# An antibody Fv on the Trp40 loop of a DUF3565 domain-containing protein

Target, DUF3565 domain-containing protein from *Pandoraea*: MPAALPPSRKIIGFRQDDEGQWVARLACGHGQHVRHLPPWQIRTWTQSAAGRDAMLGSELPCRKCERGEPSDE

Starting antibody Fv, heavy chain (H:) and light chain (L:): VH: QVQLVQSGAEVKKPGSSVKVSCKASGGNFRDLVLSWVRQAPGQGLEWMGGIDLEYDDTNYAQKFQGRVTITADESTSTAYMELSSLRSEDTAVYYCARVKEYYSPLSYESIGILDIWGQGTTVTVSS VL: QSALTQPASVSASPGQSITISCTGTSSDVGNLNGVSWYQQHPGKAPKLLIFDVSKRPSGVSHRFSGSKSGNTASLTISGLQAEDEADYYCSSTTLTEAAVFGTGTKVTVL

## The site

Residues are numbered sequentially along each chain. The antibody covers a target loop running from Val34 to Arg43, with Trp40 at its centre and Leu37, Pro38 and Pro39 beside it. Around this greasy patch lie polar and positively charged residues: His33, Arg35, His36, Arg43, Gln47, Arg63 and Arg67.

The heavy chain does most of the work. H:Val33, H:Trp47 and H:Val99 cover Trp40, H:Asp52 pairs with Arg35, and H:Glu101 reaches the backbone of His36. From the light chain, L:Leu95 meets Pro38 and L:Ala98 meets Trp40.

The structures are computational models, and the effects of the edits are likewise computed, from interface scores, not measured by experiment. Each trial is compared with the template, the best design so far.

## Trial 1: H:T58K

H:T58K, in CDR-H2, scores level with the template, which stays as it is. H:Thr58 sits at the margin of the interface, only grazing the target's Trp40, and H:Lys58 does the same. A longer, charged side chain probably matters little where there is so little contact to change.

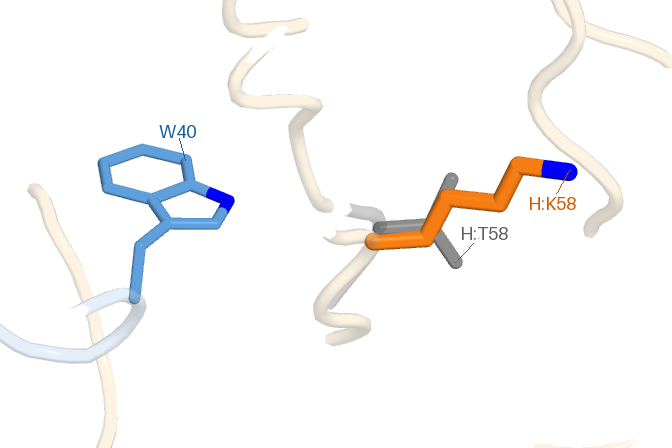
Close-up of H:T58K beside the target's Trp40, with the old side chain in gray, the new one in orange and the target in blue. Each close-up shows one of several predicted models, with close polar atoms joined by dashes; the text goes by what most predictions agree on, which may be fewer bonds.

## Trial 2: H:R30N/H:D57I

H:R30N in CDR-H1 and H:D57I in CDR-H2, made together, are predicted to improve binding, and both enter the template. H:Arg30 lies against the target's Arg67, two positive charges close together; H:Asn30 keeps the contact without the clash of charge. H:Asp57 touches Trp40 and bonds to it through its own backbone. H:Ile57 loses that hydrogen bond but lies against Trp40 and Gln41. Relief of repulsion and a greasier surface may both help, though the pair cannot be separated.

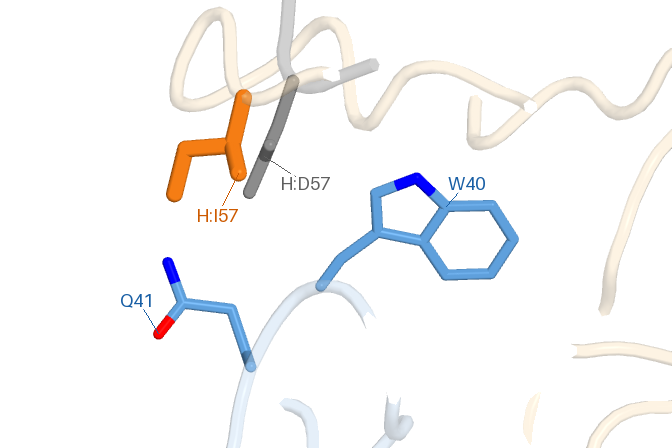
Close-up of H:D57I with the target's Trp40 and Gln41.

## Trial 3: H:N28M/H:E101W

With H:N28M in CDR-H1 and H:E101W in CDR-H3, the model expects a large loss, so neither is kept. H:Asn28 has no steady contact with the target. H:Glu101 is far busier: its side chain hydrogen-bonds to the backbone of His36, its backbone bonds to Gln21, and it lies against Arg35, His36 and Leu37. Tryptophan lacks the carboxylate for the His36 bond, a likely part of the problem. The edited complex has no trustworthy modelled arrangement, so its new contacts cannot be read.

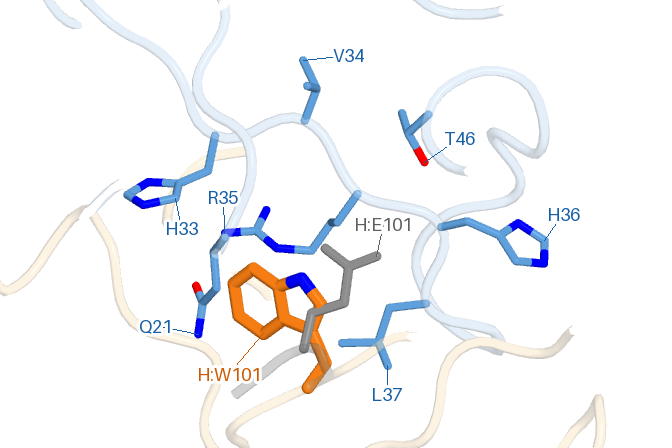
Close-up of H:E101W with the target's Gln21, Arg35, His36 and Leu37 among the residues drawn.

## Trial 4: H:S35Y/H:V99G

H:S35Y in CDR-H1 with H:V99G in CDR-H3 scores below the template and is set aside. H:Tyr35 gains a firm contact with Trp40, which H:Ser35 only grazes. H:Val99 touches both Leu37 and Trp40, whereas H:Gly99 holds neither. Losing that nonpolar side chain may outweigh the added aromatic ring, but the two edits are not tested apart.

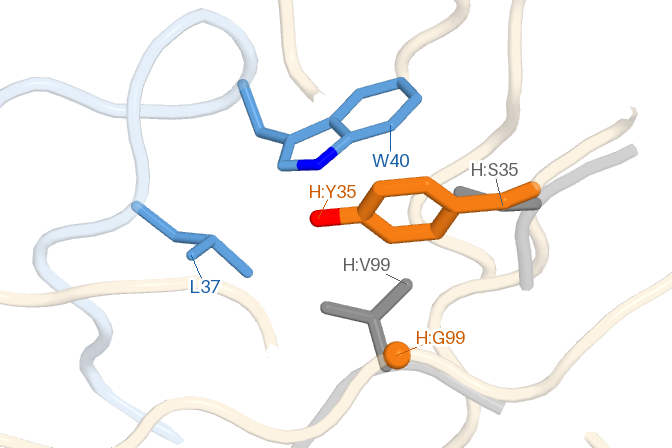
Close-up of H:S35Y and H:V99G with the target's Leu37 and Trp40.

## Trial 5: H:Y55D/H:Y108K

The pair H:Y55D, in CDR-H2, and H:Y108K, in CDR-H3, brings a predicted gain, and the template now carries both. H:Tyr55 hydrogen-bonds to Arg43 and to the backbone of His33, and rests against Pro61. H:Asp55 gives up the His33 and Pro61 contacts, forms a salt bridge with Arg43 and hydrogen-bonds to Gln41. A negative charge facing an arginine is a plausible source of the gain. Position 108 only brushes Gln47 before and after, yet its share remains untested.

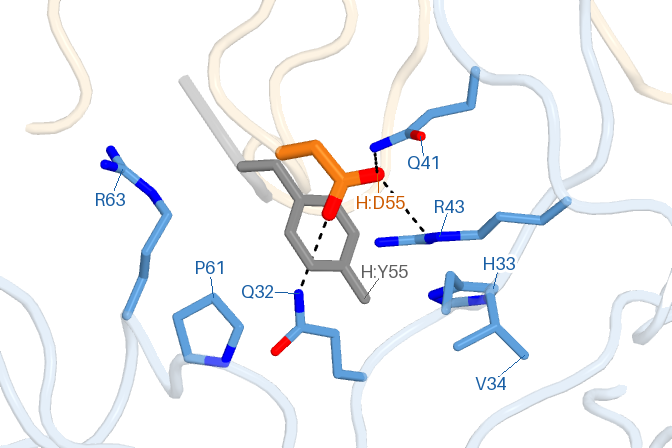
Close-up of H:Y55D with the target's His33, Gln41, Arg43 and Pro61 among the residues drawn.

## Trial 6: H:E101G/H:K108D

H:E101G and H:K108D, both in CDR-H3, are together much less likely to bind, by the model, and the template is unchanged. H:Gly101 has no side chain to reach the His36 backbone and keeps only faint contact with Gln21 and Leu37. H:Lys108 brushes Gln47, and H:Asp108 has no steady contact at all. The missing carboxylate at 101 is the likelier cause, though the reversed charge at 108 could contribute.

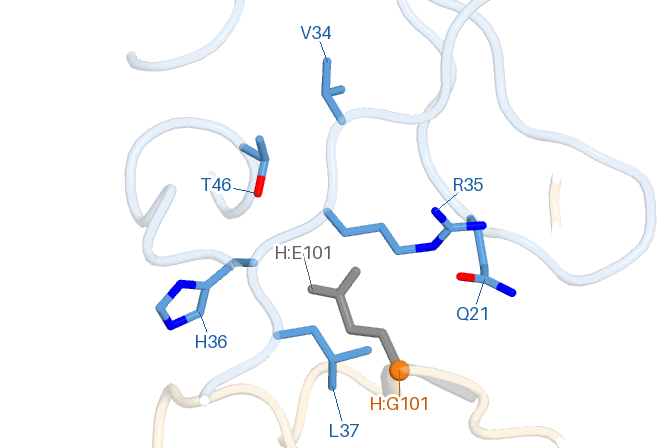
Close-up of H:E101G with the target's Gln21, Arg35, His36 and Leu37 among the residues drawn.

## Trial 7: H:D31Y/L:A98M

H:D31Y in CDR-H1 and L:A98M in CDR-L3 score far below the template, and neither goes forward. The contacts do not explain why. Both H:Asp31 and H:Tyr31 lie against His33 and bond to Arg35 through their own backbone, while L:Ala98 and L:Met98 both touch Trp40. Which edit does the harm is also unknown.

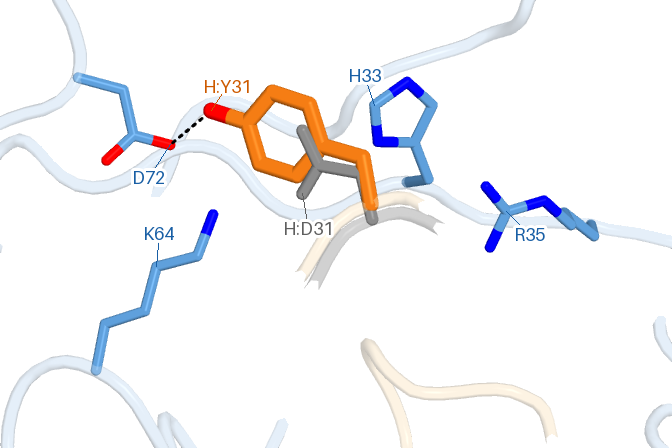
Close-up of H:D31Y with the target's His33, Arg35, Lys64 and Asp72.

## Trial 8: H:D52M/H:V99F

Combining H:D52M in CDR-H2 with H:V99F in CDR-H3 is predicted to impair binding, so the template stands. H:Asp52 pairs with Arg35 and touches Trp40; H:Met52 trades the salt bridge for contact with Arg35, Trp40 and Gln41. H:Phe99 meets the same Leu37 and Trp40 as H:Val99. Around them, however, H:Val33 loses Leu37, H:Trp47 loses Trp40, and H:Gly50 loses its backbone bond to Trp40. The bulkier side chains may be crowding their neighbours.

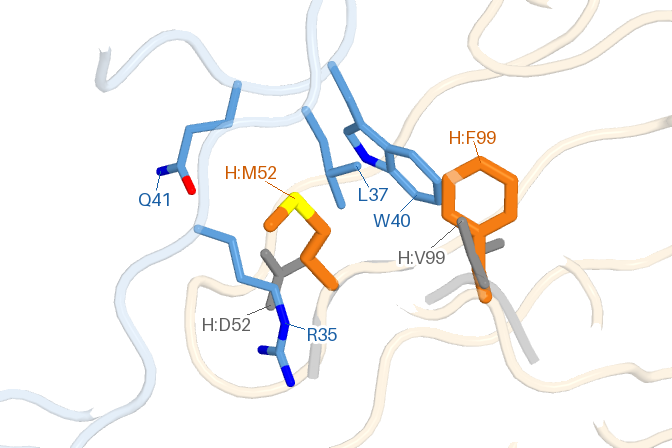
Close-up of H:D52M and H:V99F with the target's Arg35, Leu37, Trp40 and Gln41.

## Trial 9: H:I57D/H:Y103P

H:I57D, in CDR-H2, and H:Y103P, in CDR-H3, give a predicted loss and are not adopted. H:Asp57 regains the backbone bond to Trp40 and still touches that ring, but no longer covers Gln41. H:Tyr103 lies against Gln47, which H:Pro103 hardly meets. Less nonpolar and aromatic surface fits the result, with the blame unassigned between the two.

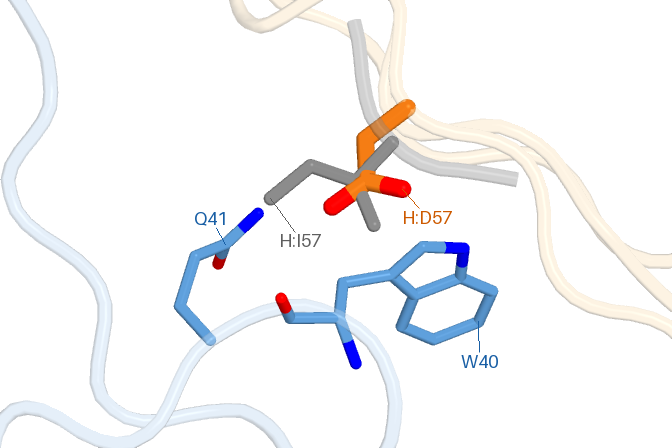
Close-up of H:I57D with the target's Trp40 and Gln41.

## Trial 10: H:E101L/H:Y103L

With H:E101L and H:Y103L, both in CDR-H3, predicted binding falls a long way, and the template remains. H:Leu101 is nonpolar and cannot make the side-chain bond that H:Glu101 makes to the His36 backbone, a probable contributor. H:Leu103 also replaces the aromatic ring beside Gln47. No reliable arrangement emerges from the model, so the details stay open.

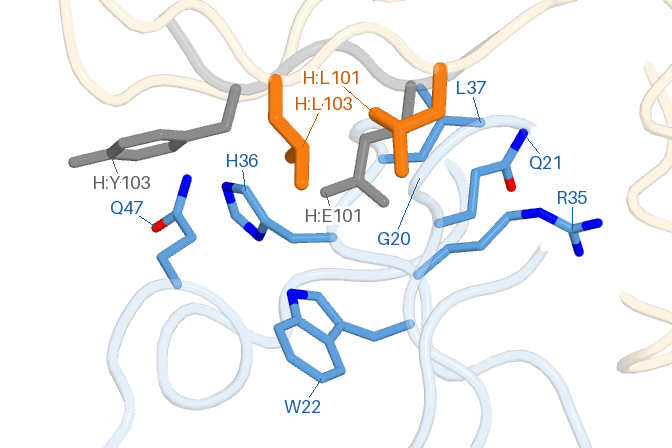
Close-up of H:E101L and H:Y103L with the target's Gln21, Arg35, His36, Leu37 and Gln47 among the residues drawn.

## Trial 11: H:V99T

H:V99T, alone in CDR-H3, makes next to no predicted difference, and valine stays in the template. H:Val99 touches Leu37 and Trp40; H:Thr99 keeps Trp40 but not Leu37. Threonine is close to valine in size, which may be why the swap is tolerated.

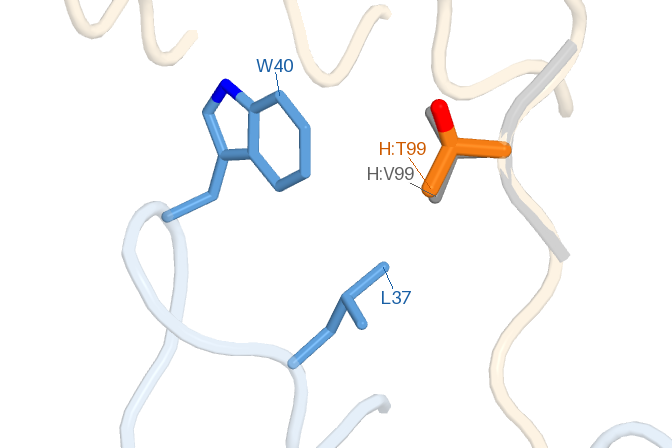
Close-up of H:V99T with the target's Leu37 and Trp40.

## Trial 12: H:V33Y/H:V99F

H:V33Y in CDR-H1 and H:V99F in CDR-H3 are together far less likely to bind, by the model, and are dropped. H:Val33 nestles against Arg35, Leu37 and Trp40, next to H:Val99's own contacts with Leu37 and Trp40. Two larger aromatic side chains probably overfill this space. The modelled arrangement is too uncertain to show how.

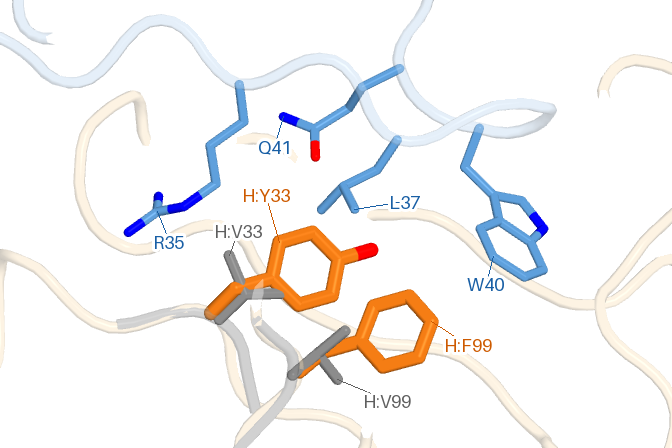
Close-up of H:V33Y and H:V99F with the target's Arg35, Leu37, Trp40 and Gln41.

## Trial 13: H:T58I

H:T58I, in CDR-H2, comes out even with the template, which is kept. H:Ile58, like H:Thr58, only skims Trp40. Added greasiness seems to earn little at so slight a contact.

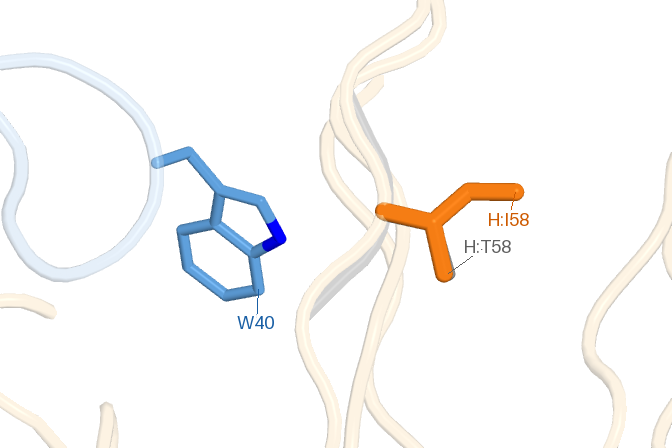
Close-up of H:T58I with the target's Trp40.

## Trial 14: H:N30T/H:E101D

H:N30T in CDR-H1 plus H:E101D in CDR-H3 carries a large predicted loss, leaving the template in place. H:Thr30 makes a hydrogen bond to Arg67, which H:Asn30 merely touches. H:Asp101 keeps the negative charge, bonds to Gln21 and even pairs with Arg35, but loses His36 altogether. Aspartate is shorter than glutamate, and that lost reach is the likeliest reason, although H:N30T is not tested alone.

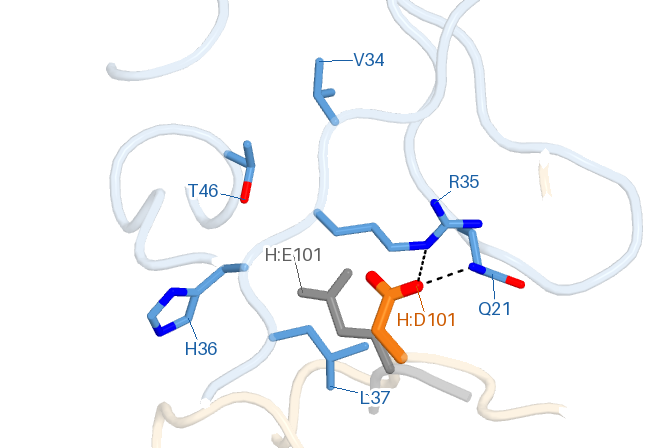
Close-up of H:E101D with the target's Gln21, Arg35, His36 and Leu37 among the residues drawn.

## Trial 15: H:G50R

H:G50R, a single edit in CDR-H2, scores far below the template and is rejected. H:Gly50 bonds to Trp40 through its backbone. H:Arg50 lies against Trp40 instead, that bond disappears, and H:Val33 loses both Leu37 and Trp40. A large side chain probably has no room here without displacing its neighbours.

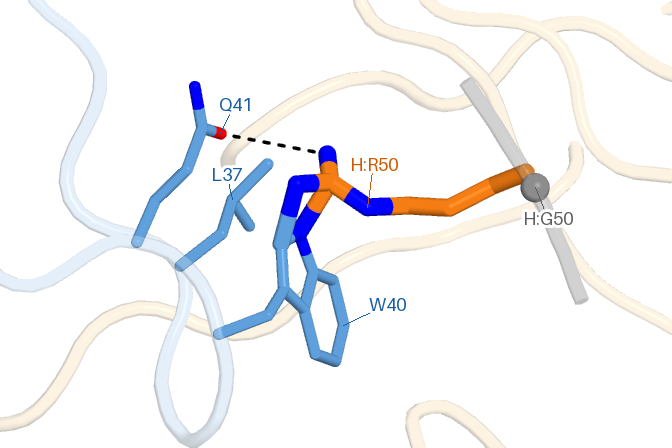
Close-up of H:G50R with the target's Leu37, Trp40 and Gln41.

## Trial 16: H:P105E

H:P105E, alone in CDR-H3, is predicted to improve binding and joins the template. Neither H:Pro105 nor H:Glu105 has steady contact with the target, so any benefit must be indirect. Nearby, H:Glu109 now lies against His36 and the backbone of H:Ser110 bonds to Gln47, while H:Asp52 loses its salt bridge with Arg35. These shifts do not settle the cause.

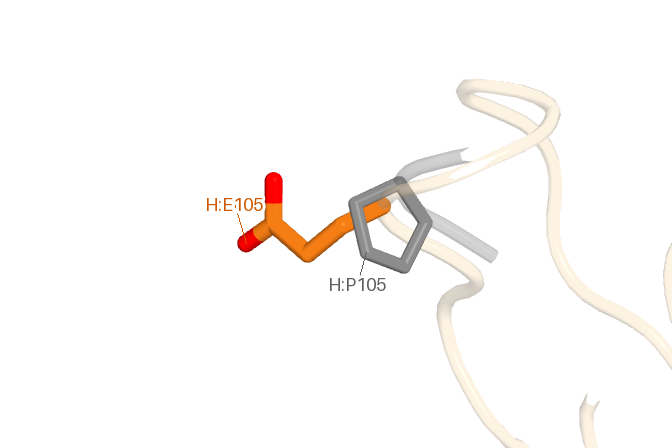
Close-up of H:P105E, where no target residue is close enough to be drawn.

## Trial 17: H:S110V

H:S110V, also a lone CDR-H3 edit, brings a large predicted loss, and serine stays. H:Ser110 hydrogen-bonds to Gln47 through both side chain and backbone, and touches His36. H:Val110 still touches both and adds Leu37, but has neither hydrogen bond, and H:Glu109 loses His36. Valine's nonpolar side chain cannot replace serine's hydroxyl, which probably counts here.

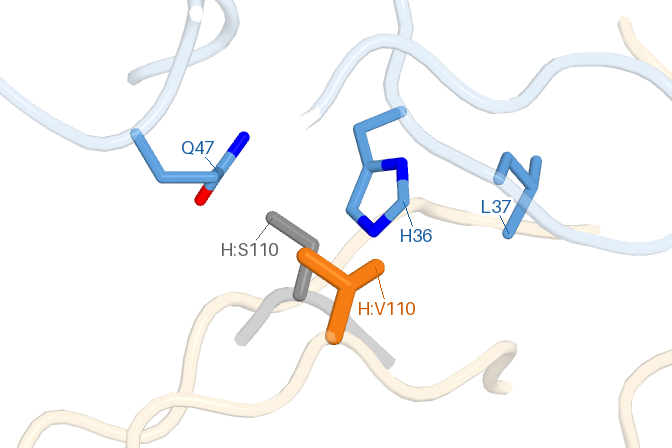
Close-up of H:S110V with the target's His36, Leu37 and Gln47.

## The final design

The best design is the template from trial 16, carrying H:R30N, H:Y55D, H:D57I, H:P105E and H:Y108K. It is predicted to bind far better than the starting antibody, with moderate confidence in its modelled interface.

Final antibody Fv, heavy and light chains: VH: QVQLVQSGAEVKKPGSSVKVSCKASGGNFNDLVLSWVRQAPGQGLEWMGGIDLEDDITNYAQKFQGRVTITADESTSTAYMELSSLRSEDTAVYYCARVKEYYSELSKESIGILDIWGQGTTVTVSS VL: QSALTQPASVSASPGQSITISCTGTSSDVGNLNGVSWYQQHPGKAPKLLIFDVSKRPSGVSHRFSGSKSGNTASLTISGLQAEDEADYYCSSTTLTEAAVFGTGTKVTVL

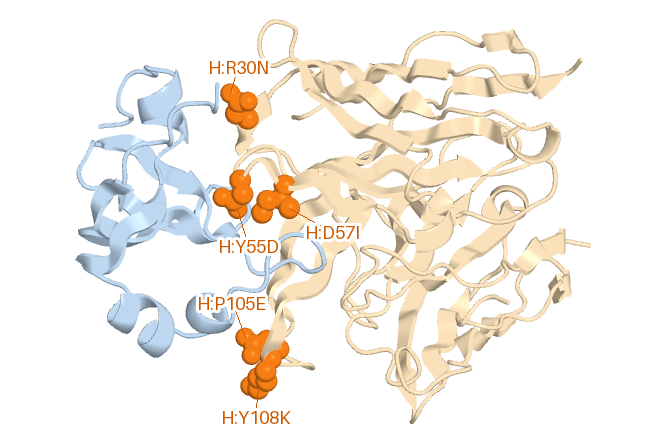
The whole final complex, with the target in pale blue, the binder in pale orange and the side chains that differ from the start as orange spheres.

## What this target wants from a binder

The predictions favor a compact, nonpolar centre over Leu37 and Trp40. Position H:99 suits valine or threonine; glycine and phenylalanine appear only in losing pairs. H:Val33 is best left small, with the same caveat. H:Gly50 has the clearest warning against bulk, since arginine was tried there alone.

Around that centre, the predictions favor acidic and polar side chains. H:Glu101 is the most consistent case: tryptophan, glycine, leucine and aspartate all accompany large losses, each alongside another edit, and all lack glutamate's bond to the His36 backbone. H:Ser110 should stay polar to hold Gln47. Aspartate at H:55 suits Arg43, and an uncharged residue at H:30 avoids repelling Arg67, though both arrived in pairs.

Isoleucine at H:57 looks preferable to aspartate, again only from paired edits. H:58 offers little leverage. The H:Asp52 salt bridge with Arg35 comes and goes without tracking the outcome, so it is a poor guide by itself. Finally, H:P105E shows that a residue away from the target can matter in the model, even when its contacts cannot say why.